The target is a GSKIP domain-containing protein from Glomeromycetes.

Target sequence: MTSTTETNKFIEQELSNVLKEYEYGVTPNSIEILPTRSLNSDAHQSSIFKLTLLENVKLIITIAEEGYIITEVDPLGTNFNKEDLECAKKWINKPFETMEALLLAASPKFGEQFHQALHSKLSNLQQSQQD

Starting minibinder sequence: SPNLNPGERADQESLLRHVAILIAKLQDKADKKKASAKGDPDLIGKTEALIQMGKDIYAKVEASDDVHEMYNLVAKLWAHAMKLIN

The two are predicted to dock like this:
């Protein structure tokens, strides 16, 4: 049985695989799992990651028992829309049940990408039925 | 709902629009499969159940005064829609 370090690497790999499902709706290659900063595992182990919304807004997100929580919101550079920044900031510390709920609430452009992804998958199903 | 501020009402209206679009697309898919001689009855049934869930969620979002709840409900609908497609 190996150390806690190897168990943490396995958990990080599984989280990375799950988070790839959302890359279509956020800035490409922006999802990064961050090191757990607490003094070892507290009673509630948390995973922390960051991503950049298509609105050029950076989020720090914690996965906790309560759900998915935005803990920090920052603009990307100087070319940002104040309304887009405030749209995300209003959700700081409010847990969402799923990443989809969080992204839909914080990112109108995520909602647009979700619709496009649904359209693509529906078109593929129609092509396979014509055989 | 009368308890929503203008920003929350805008969020509610956007969510209702997205749900309505999804319902319409699912209805079109179900209608096309029913018209096809090769339509899968099980898939048609699952699509129609999802349409009903969408209508139920639409009504809940329309009646809600809690935008946080609205986003959780709509995301639940979307998760079911993506599962059906996959």
């Amino acid at each position: 049985m190996t150390s806690t370090t190897e168990t943490n690497k396995f958990i990080e790999q599984e989280l990375s695989n799950v988070l790839k499902e959302y890359e279509y709706g956020v800035t490409p290659n922006s999802i990064e799992i961050l090191p757990t900063r607490s003094l070892n595992s507290d009673a509630h182990q948390s995973s922390i990651f960051k991503l950049t919304l298509l609105e050029n807004v950076k989020l720090i997100i914690t996965i906790a028992e309560e759900g998915y929580i935005i803990t920090e919101v920052d603009p990307l550079g100087t070319n940002f829309n104040k309304e887009d920044l405030e749209c995300a900031k209003k959700w700081i510390n409010k847990p969402f049940e799923t990443m989809e709920a969080l992204l839909l609430a914080a990112s109108p452009k995520f909602g647009e990408q979700f619709h496009q992804a649904l359209h693509s998958k529906l078109s593929n199903l129609q092509q396979s039925q014509q055989d | 709902s009368p308890n929503l501020n203008p920003g929350e009402r805008a969020d509610q209206e956007s969510l209702l629009r997205h749900v309505a679009i999804l319902i319409a697309k699912l209805q079109d898919k179900a209608d096309k499969k029913k018209a096809s001689a090769k339509g899968d009855p099980d898939l048609i049934g699952k699509t129609e159940a999802l349409i009903q869930m969408g209508k139920d969620i639409y009504a809940k979002v329309e009646a809600s005064d809690d935008v946080h709840e609205m986003y959780n409900l709509v995301a639940k609908l979307w998760a079911h829609a993506m599962k059906l497609i996959n």

All structures were computer models, and every effect on binding was predicted from them rather than measured.

Against the target, the Y71I variant was predicted to perform worse than the starting design, which remained the running best. In binder helix 3, Tyr71 had rested against the target's Trp91, Leu104 and Ala105. Isoleucine picked up target Phe96 and Ala101 but let go of Leu104, suggesting that a short, branched side chain covered this nonpolar patch less well than a ring.

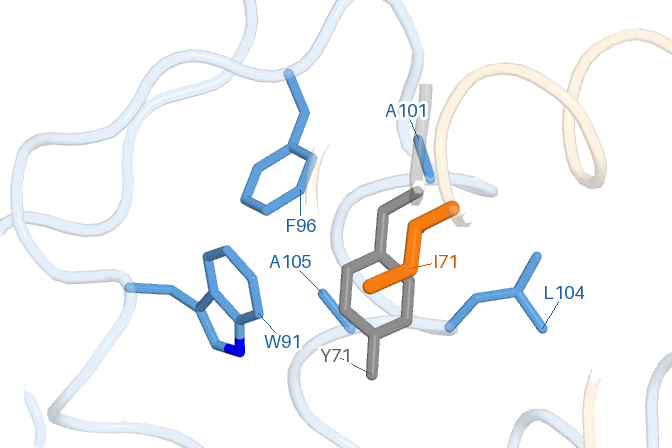
Y71I is shown with the old side chain in gray, the new in orange, and target residues including Trp91, Leu104 and Ala105 in blue. The close-ups each come from a single predicted structure, whose polar contacts are dashed; a bond that most other predictions lack is treated as absent in the text.

The modelled interaction made by the N72D variant lost a great deal of strength against the running best. Asn72, in binder helix 3, had touched target Glu97 and hydrogen-bonded to its backbone. The variant could not be placed reliably, but aspartate lacks the amide's hydrogen-bond donor and may also have repelled the glutamate.

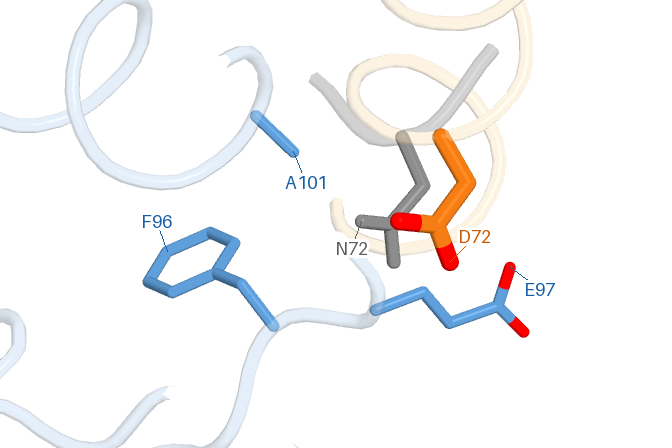
N72D is shown with target Phe96, Glu97 and Ala101.

Predicted affinity following W78K turned out far lower. From binder helix 3, Trp78 had lain across target Leu104, Phe110, Gly111 and Phe114. No dependable bound structure emerged with lysine, whose slender, charged side chain was probably a poor substitute for a broad ring on this hydrophobic surface.

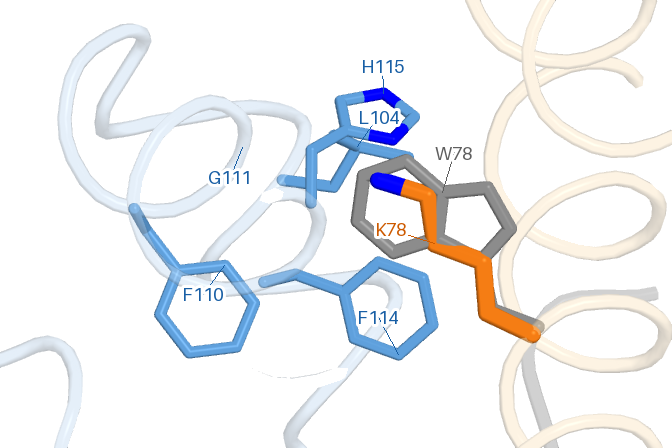
W78K appears among target Leu104, Phe110, Gly111 and Phe114.

H18Y made computed binding much weaker. His18, in binder helix 1, had sat against target His115 and formed a hydrogen bond with it. The tyrosine variant's position on the target was uncertain, so it is only an inference that the longer side chain could not fit this polar pairing.

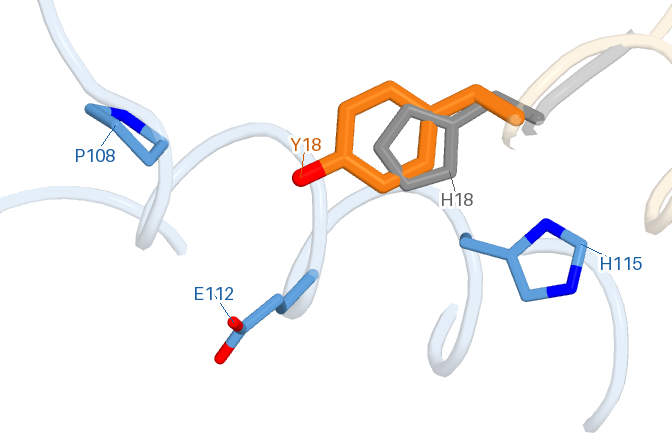
H18Y is drawn with target Pro108, Glu112 and His115.

With K29L, predicted binding came out far stronger, and this variant became the running best. Lys29, in binder helix 1, had contacted target Leu122, whereas leucine settled against Leu125 and Gln126, further along the same target helix. This leucine-rich stretch probably favored a side chain that could be buried without the cost of burying a charge. Elsewhere, binder Ala81 reached target Leu118, and binder Val74 left target Leu104.

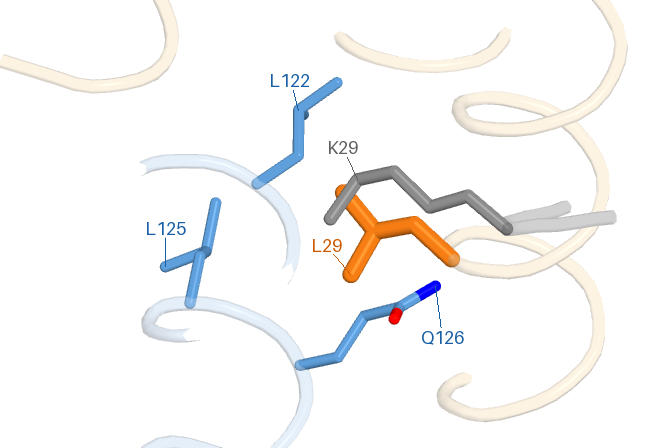
K29L is shown beside target Leu122, Leu125 and Gln126.

The D11W variant, built on K29L, performed far worse than the running best in the predictions. Asp11, in binder helix 1, had formed a salt bridge with target Lys90 in the starting model, though it only grazed that residue in the running best. Tryptophan leaned on Lys90 but offered no opposite charge. Lost attraction may have contributed, although the contacts did not explain so large a drop.

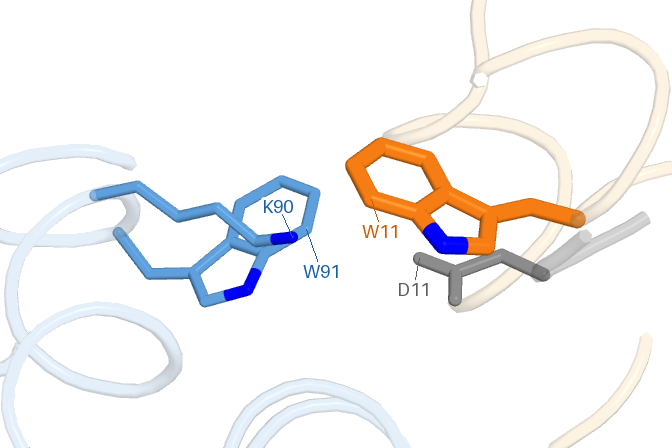
D11W appears with target Lys90 and Trp91.

The computed interaction made by the N72F variant lost strength against the running best. Phenylalanine still touched target Glu97 but could not hydrogen-bond to its backbone. Together with N72D, this suggested that the binder needed a hydrogen-bond donor here, and that neither similar shape nor added bulk could replace it.

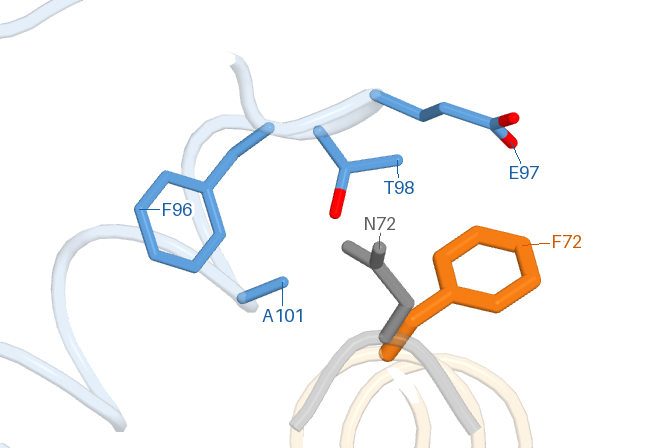
N72F is drawn with target Phe96, Glu97, Thr98 and Ala101.

Predicted affinity following I85A turned out higher, making K29L+I85A the running best. Near the end of binder helix 3, alanine touched target Lys121 and Leu122, just as isoleucine had. Meanwhile, binder Lys32 gained contact with target Gln126, and binder Leu22 lost contact with target Leu118. The smaller side chain may have let the helices settle together more comfortably, and alanine also generally favors helix formation.

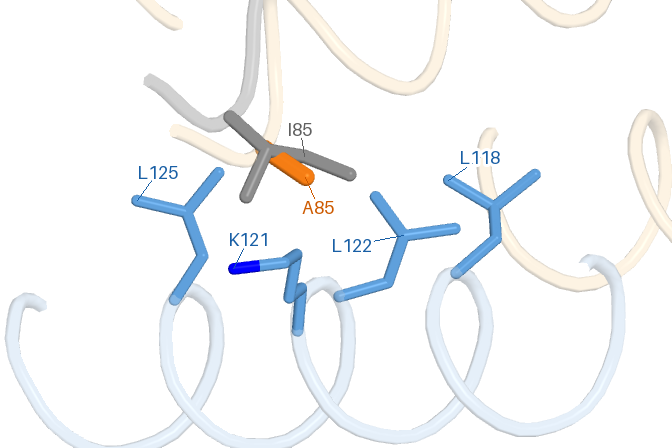
I85A is shown among target Leu118, Lys121, Leu122 and Leu125.

H68Y made modelled binding weaker. His68, in binder helix 3, had nestled against target Trp91 and Phe96 and hydrogen-bonded to the backbone of Pro95. Tyrosine touched the same residues without that bond, and the hydrogen bond between binder His18 and target His115 also disappeared. The larger ring may have nudged the binder out of alignment.

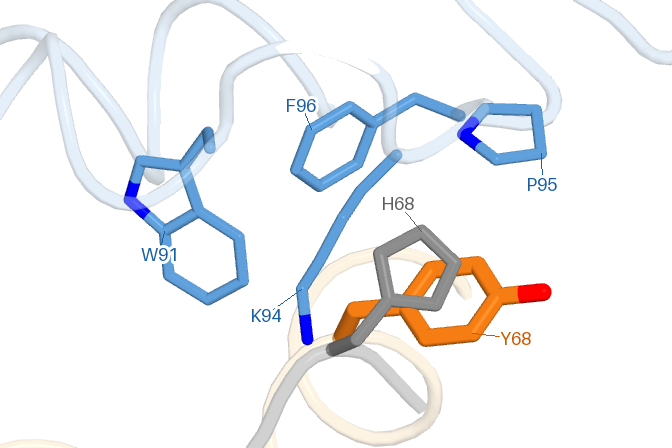
H68Y appears beside target Trp91, Pro95 and Phe96.

With Y71A, predicted binding came out weaker than for the running best. Alanine only brushed target Trp91, Phe96 and Ala105, probably leaving the tyrosine's space unfilled. Binder His18 and Trp78 both lost their hydrogen bonds to target His115, and new contacts from binder Lys25 to target Leu122 and Ser123 apparently did not compensate.

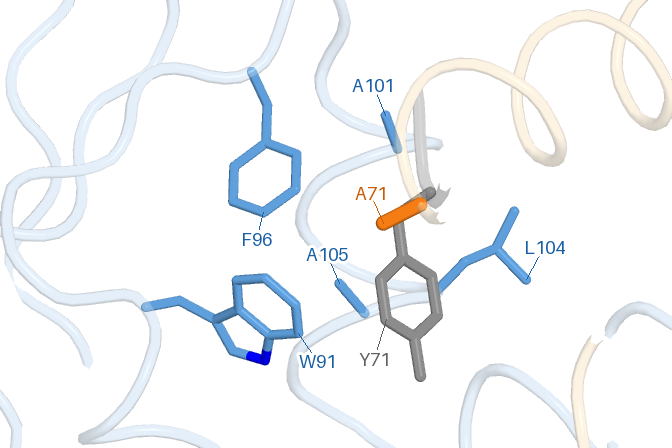
Y71A is drawn with target Trp91, Phe96, Leu104 and Ala105.

Against the target, the D28N variant was predicted to perform on par with the running best, and it was not carried forward. Position 28, in binder helix 1, made only glancing contact with target Gln126 before and after, so its negative charge seemed to matter little.

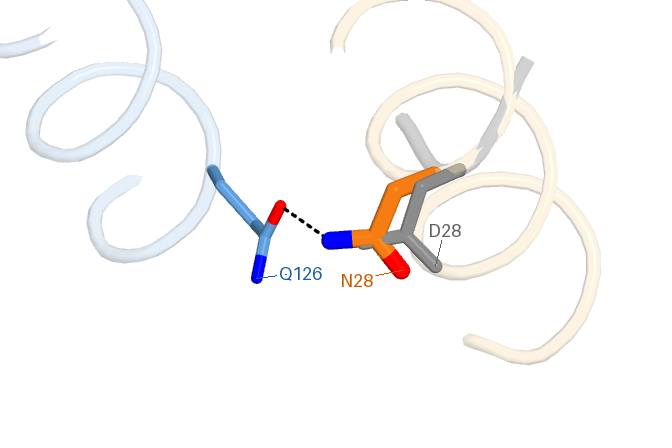
D28N is shown with target Gln126.

The modelled interaction made by the Y71M variant lost strength against the running best. Methionine retained target Leu104 and Ala105 but traded Trp91 for Phe96, and the binder's hydrogen bonds to target His115 again vanished. With isoleucine, alanine and methionine all falling short, hydrophobicity alone seemed insufficient, and the flat ring's reach from target Trp91 to Leu104 probably mattered.

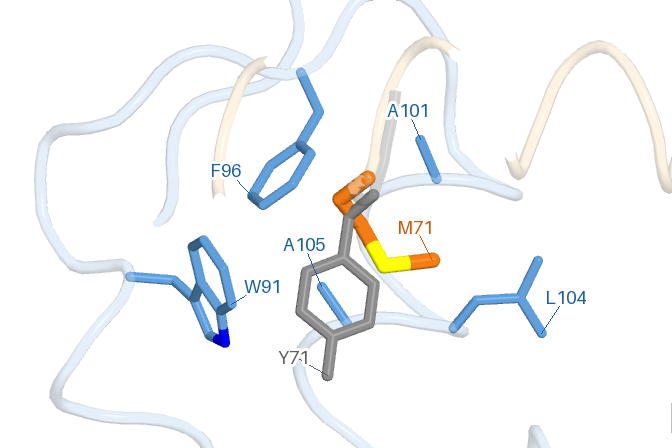
Y71M appears among target Trp91, Phe96, Leu104 and Ala105.

Computed affinity following D28T turned out essentially unchanged, and the running best stood. Threonine, like aspartate, merely skimmed target Gln126, consistent with a position at the rim of the interface.

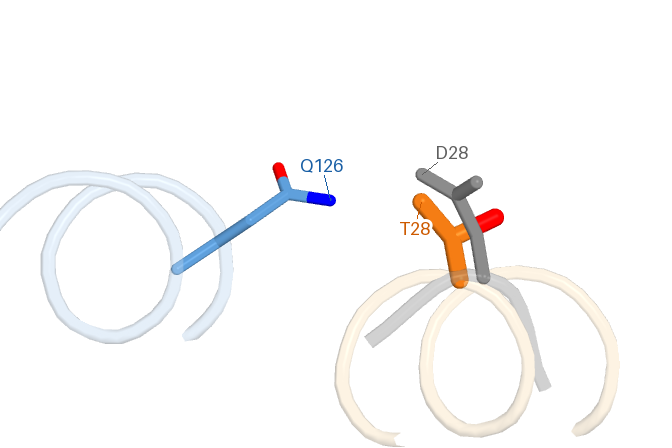
D28T is drawn beside target Gln126.

H68V made no appreciable difference to predicted binding and was not kept. Valine held on to target Trp91 and Phe96 and added Lys94, while giving up the hydrogen bond to Pro95. That bond therefore looked dispensable or replaceable, which made bulk the likelier problem with tyrosine at this position.

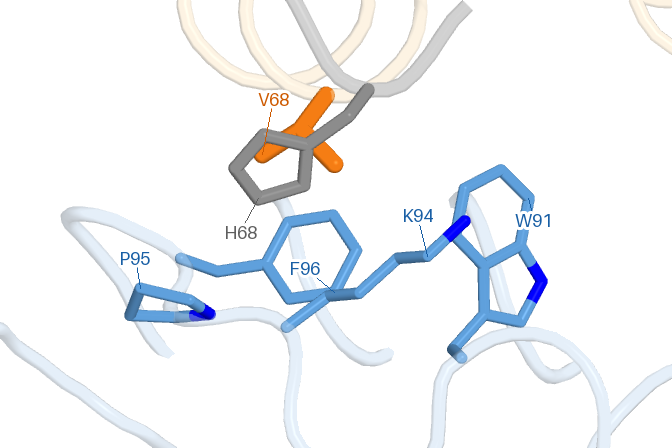
H68V is shown with target Trp91, Lys94, Pro95 and Phe96.

With M82V, modelled binding came out about equal to the running best, so methionine stayed. In binder helix 3, Met82 had reached target Phe114, Leu118 and Lys121. Valine kept only Phe114 of these but met target Glu21, which also gained a hydrogen bond from binder Asn86. Binder Trp78 lost its bond to target His115, and the gains and losses may have cancelled.

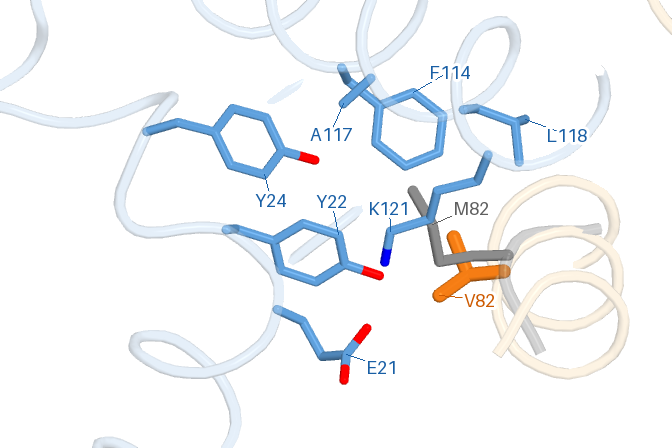
M82V appears with target Glu21, Phe114, Leu118 and Lys121.

The H68I variant performed on par with the running best in the predictions and did not replace it. Like valine, isoleucine lay against target Trp91, Lys94 and Phe96 without histidine's bond to Pro95. A compact, branched hydrophobic side chain again seemed adequate beside these aromatic residues.

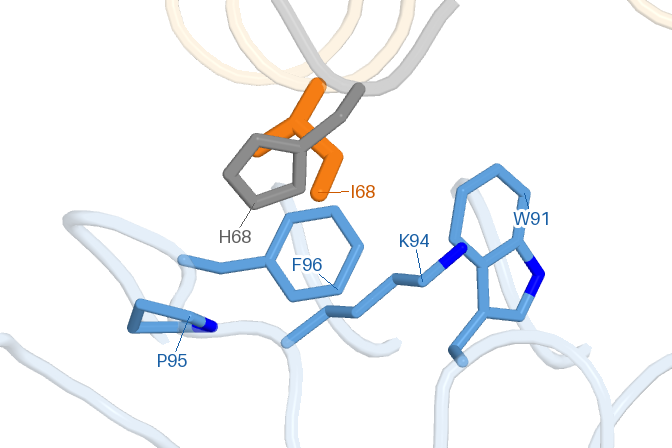
H68I is drawn among target Trp91, Lys94, Pro95 and Phe96.

The predicted interaction made by the L26R variant lost much of the running best's strength. Leu26, in binder helix 1, had rested on target Leu122. Arginine did too, but probably at the cost of holding a charge against a nonpolar surface. Binder His18 also lost its close packing with target His115, and binder Trp78 its hydrogen bond to that residue, suggesting a wider disturbance.

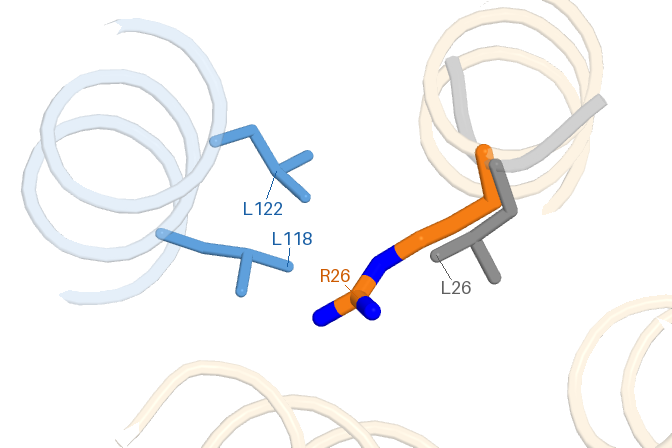
L26R is shown beside target Leu118 and Leu122.

Computed affinity following D28L turned out about the same, and the edit was not retained. Leucine made fuller contact with target Gln126 than aspartate had, but extra nonpolar contact with a polar residue at the rim apparently added little.

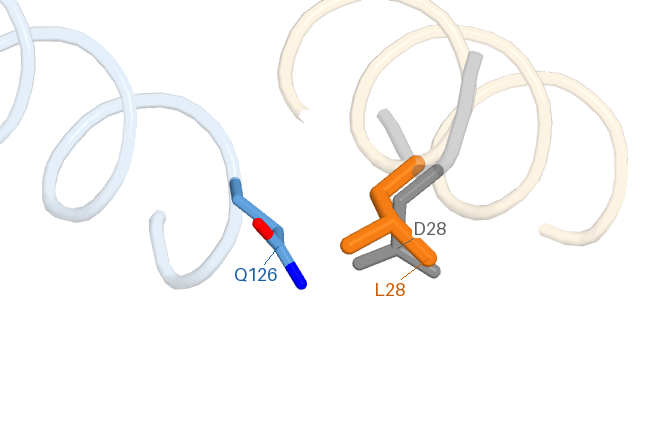
D28L appears with target Gln126.

The best design overall was K29L+I85A, which had a confidently modelled interface and was predicted to bind far better than the starting design.

Final sequence: SPNLNPGERADQESLLRHVAILIAKLQDLADKKKASAKGDPDLIGKTEALIQMGKDIYAKVEASDDVHEMYNLVAKLWAHAMKLAN

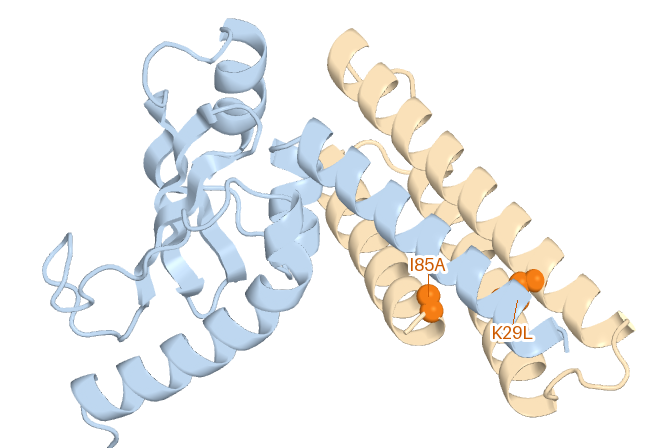
The whole final complex is shown with the target in pale blue, the binder in pale orange, and the side chains changed by K29L+I85A as orange spheres.

For this target, the predictions favored a binder whose helices 1 and 3 covered the nonpolar patches with well-sized side chains. Along the target helix bearing Leu122 and Leu125, they preferred leucine to a positively charged residue at binder positions 26 and 29, and alanine to the bulkier isoleucine at 85. They also favored aromatic rings at binder Tyr71, against target Trp91, Leu104 and Ala105, and at binder Trp78, against target Leu104, Phe114 and His115.

The favored polar pairings were binder His18 with target His115, binder Asn72 with the backbone of target Glu97, and binder Asp11 with target Lys90, a salt bridge in the final model. Other binder positions were more forgiving: 68 accepted histidine, valine or isoleucine, 82 accepted methionine or valine, and 28 accepted every residue tried. The predictions argued against introducing large rings at binder positions 11, 18, 68 or 72, removing the ring at 71, and placing a negative charge at 72 or a positive one at 26, 29 or 78.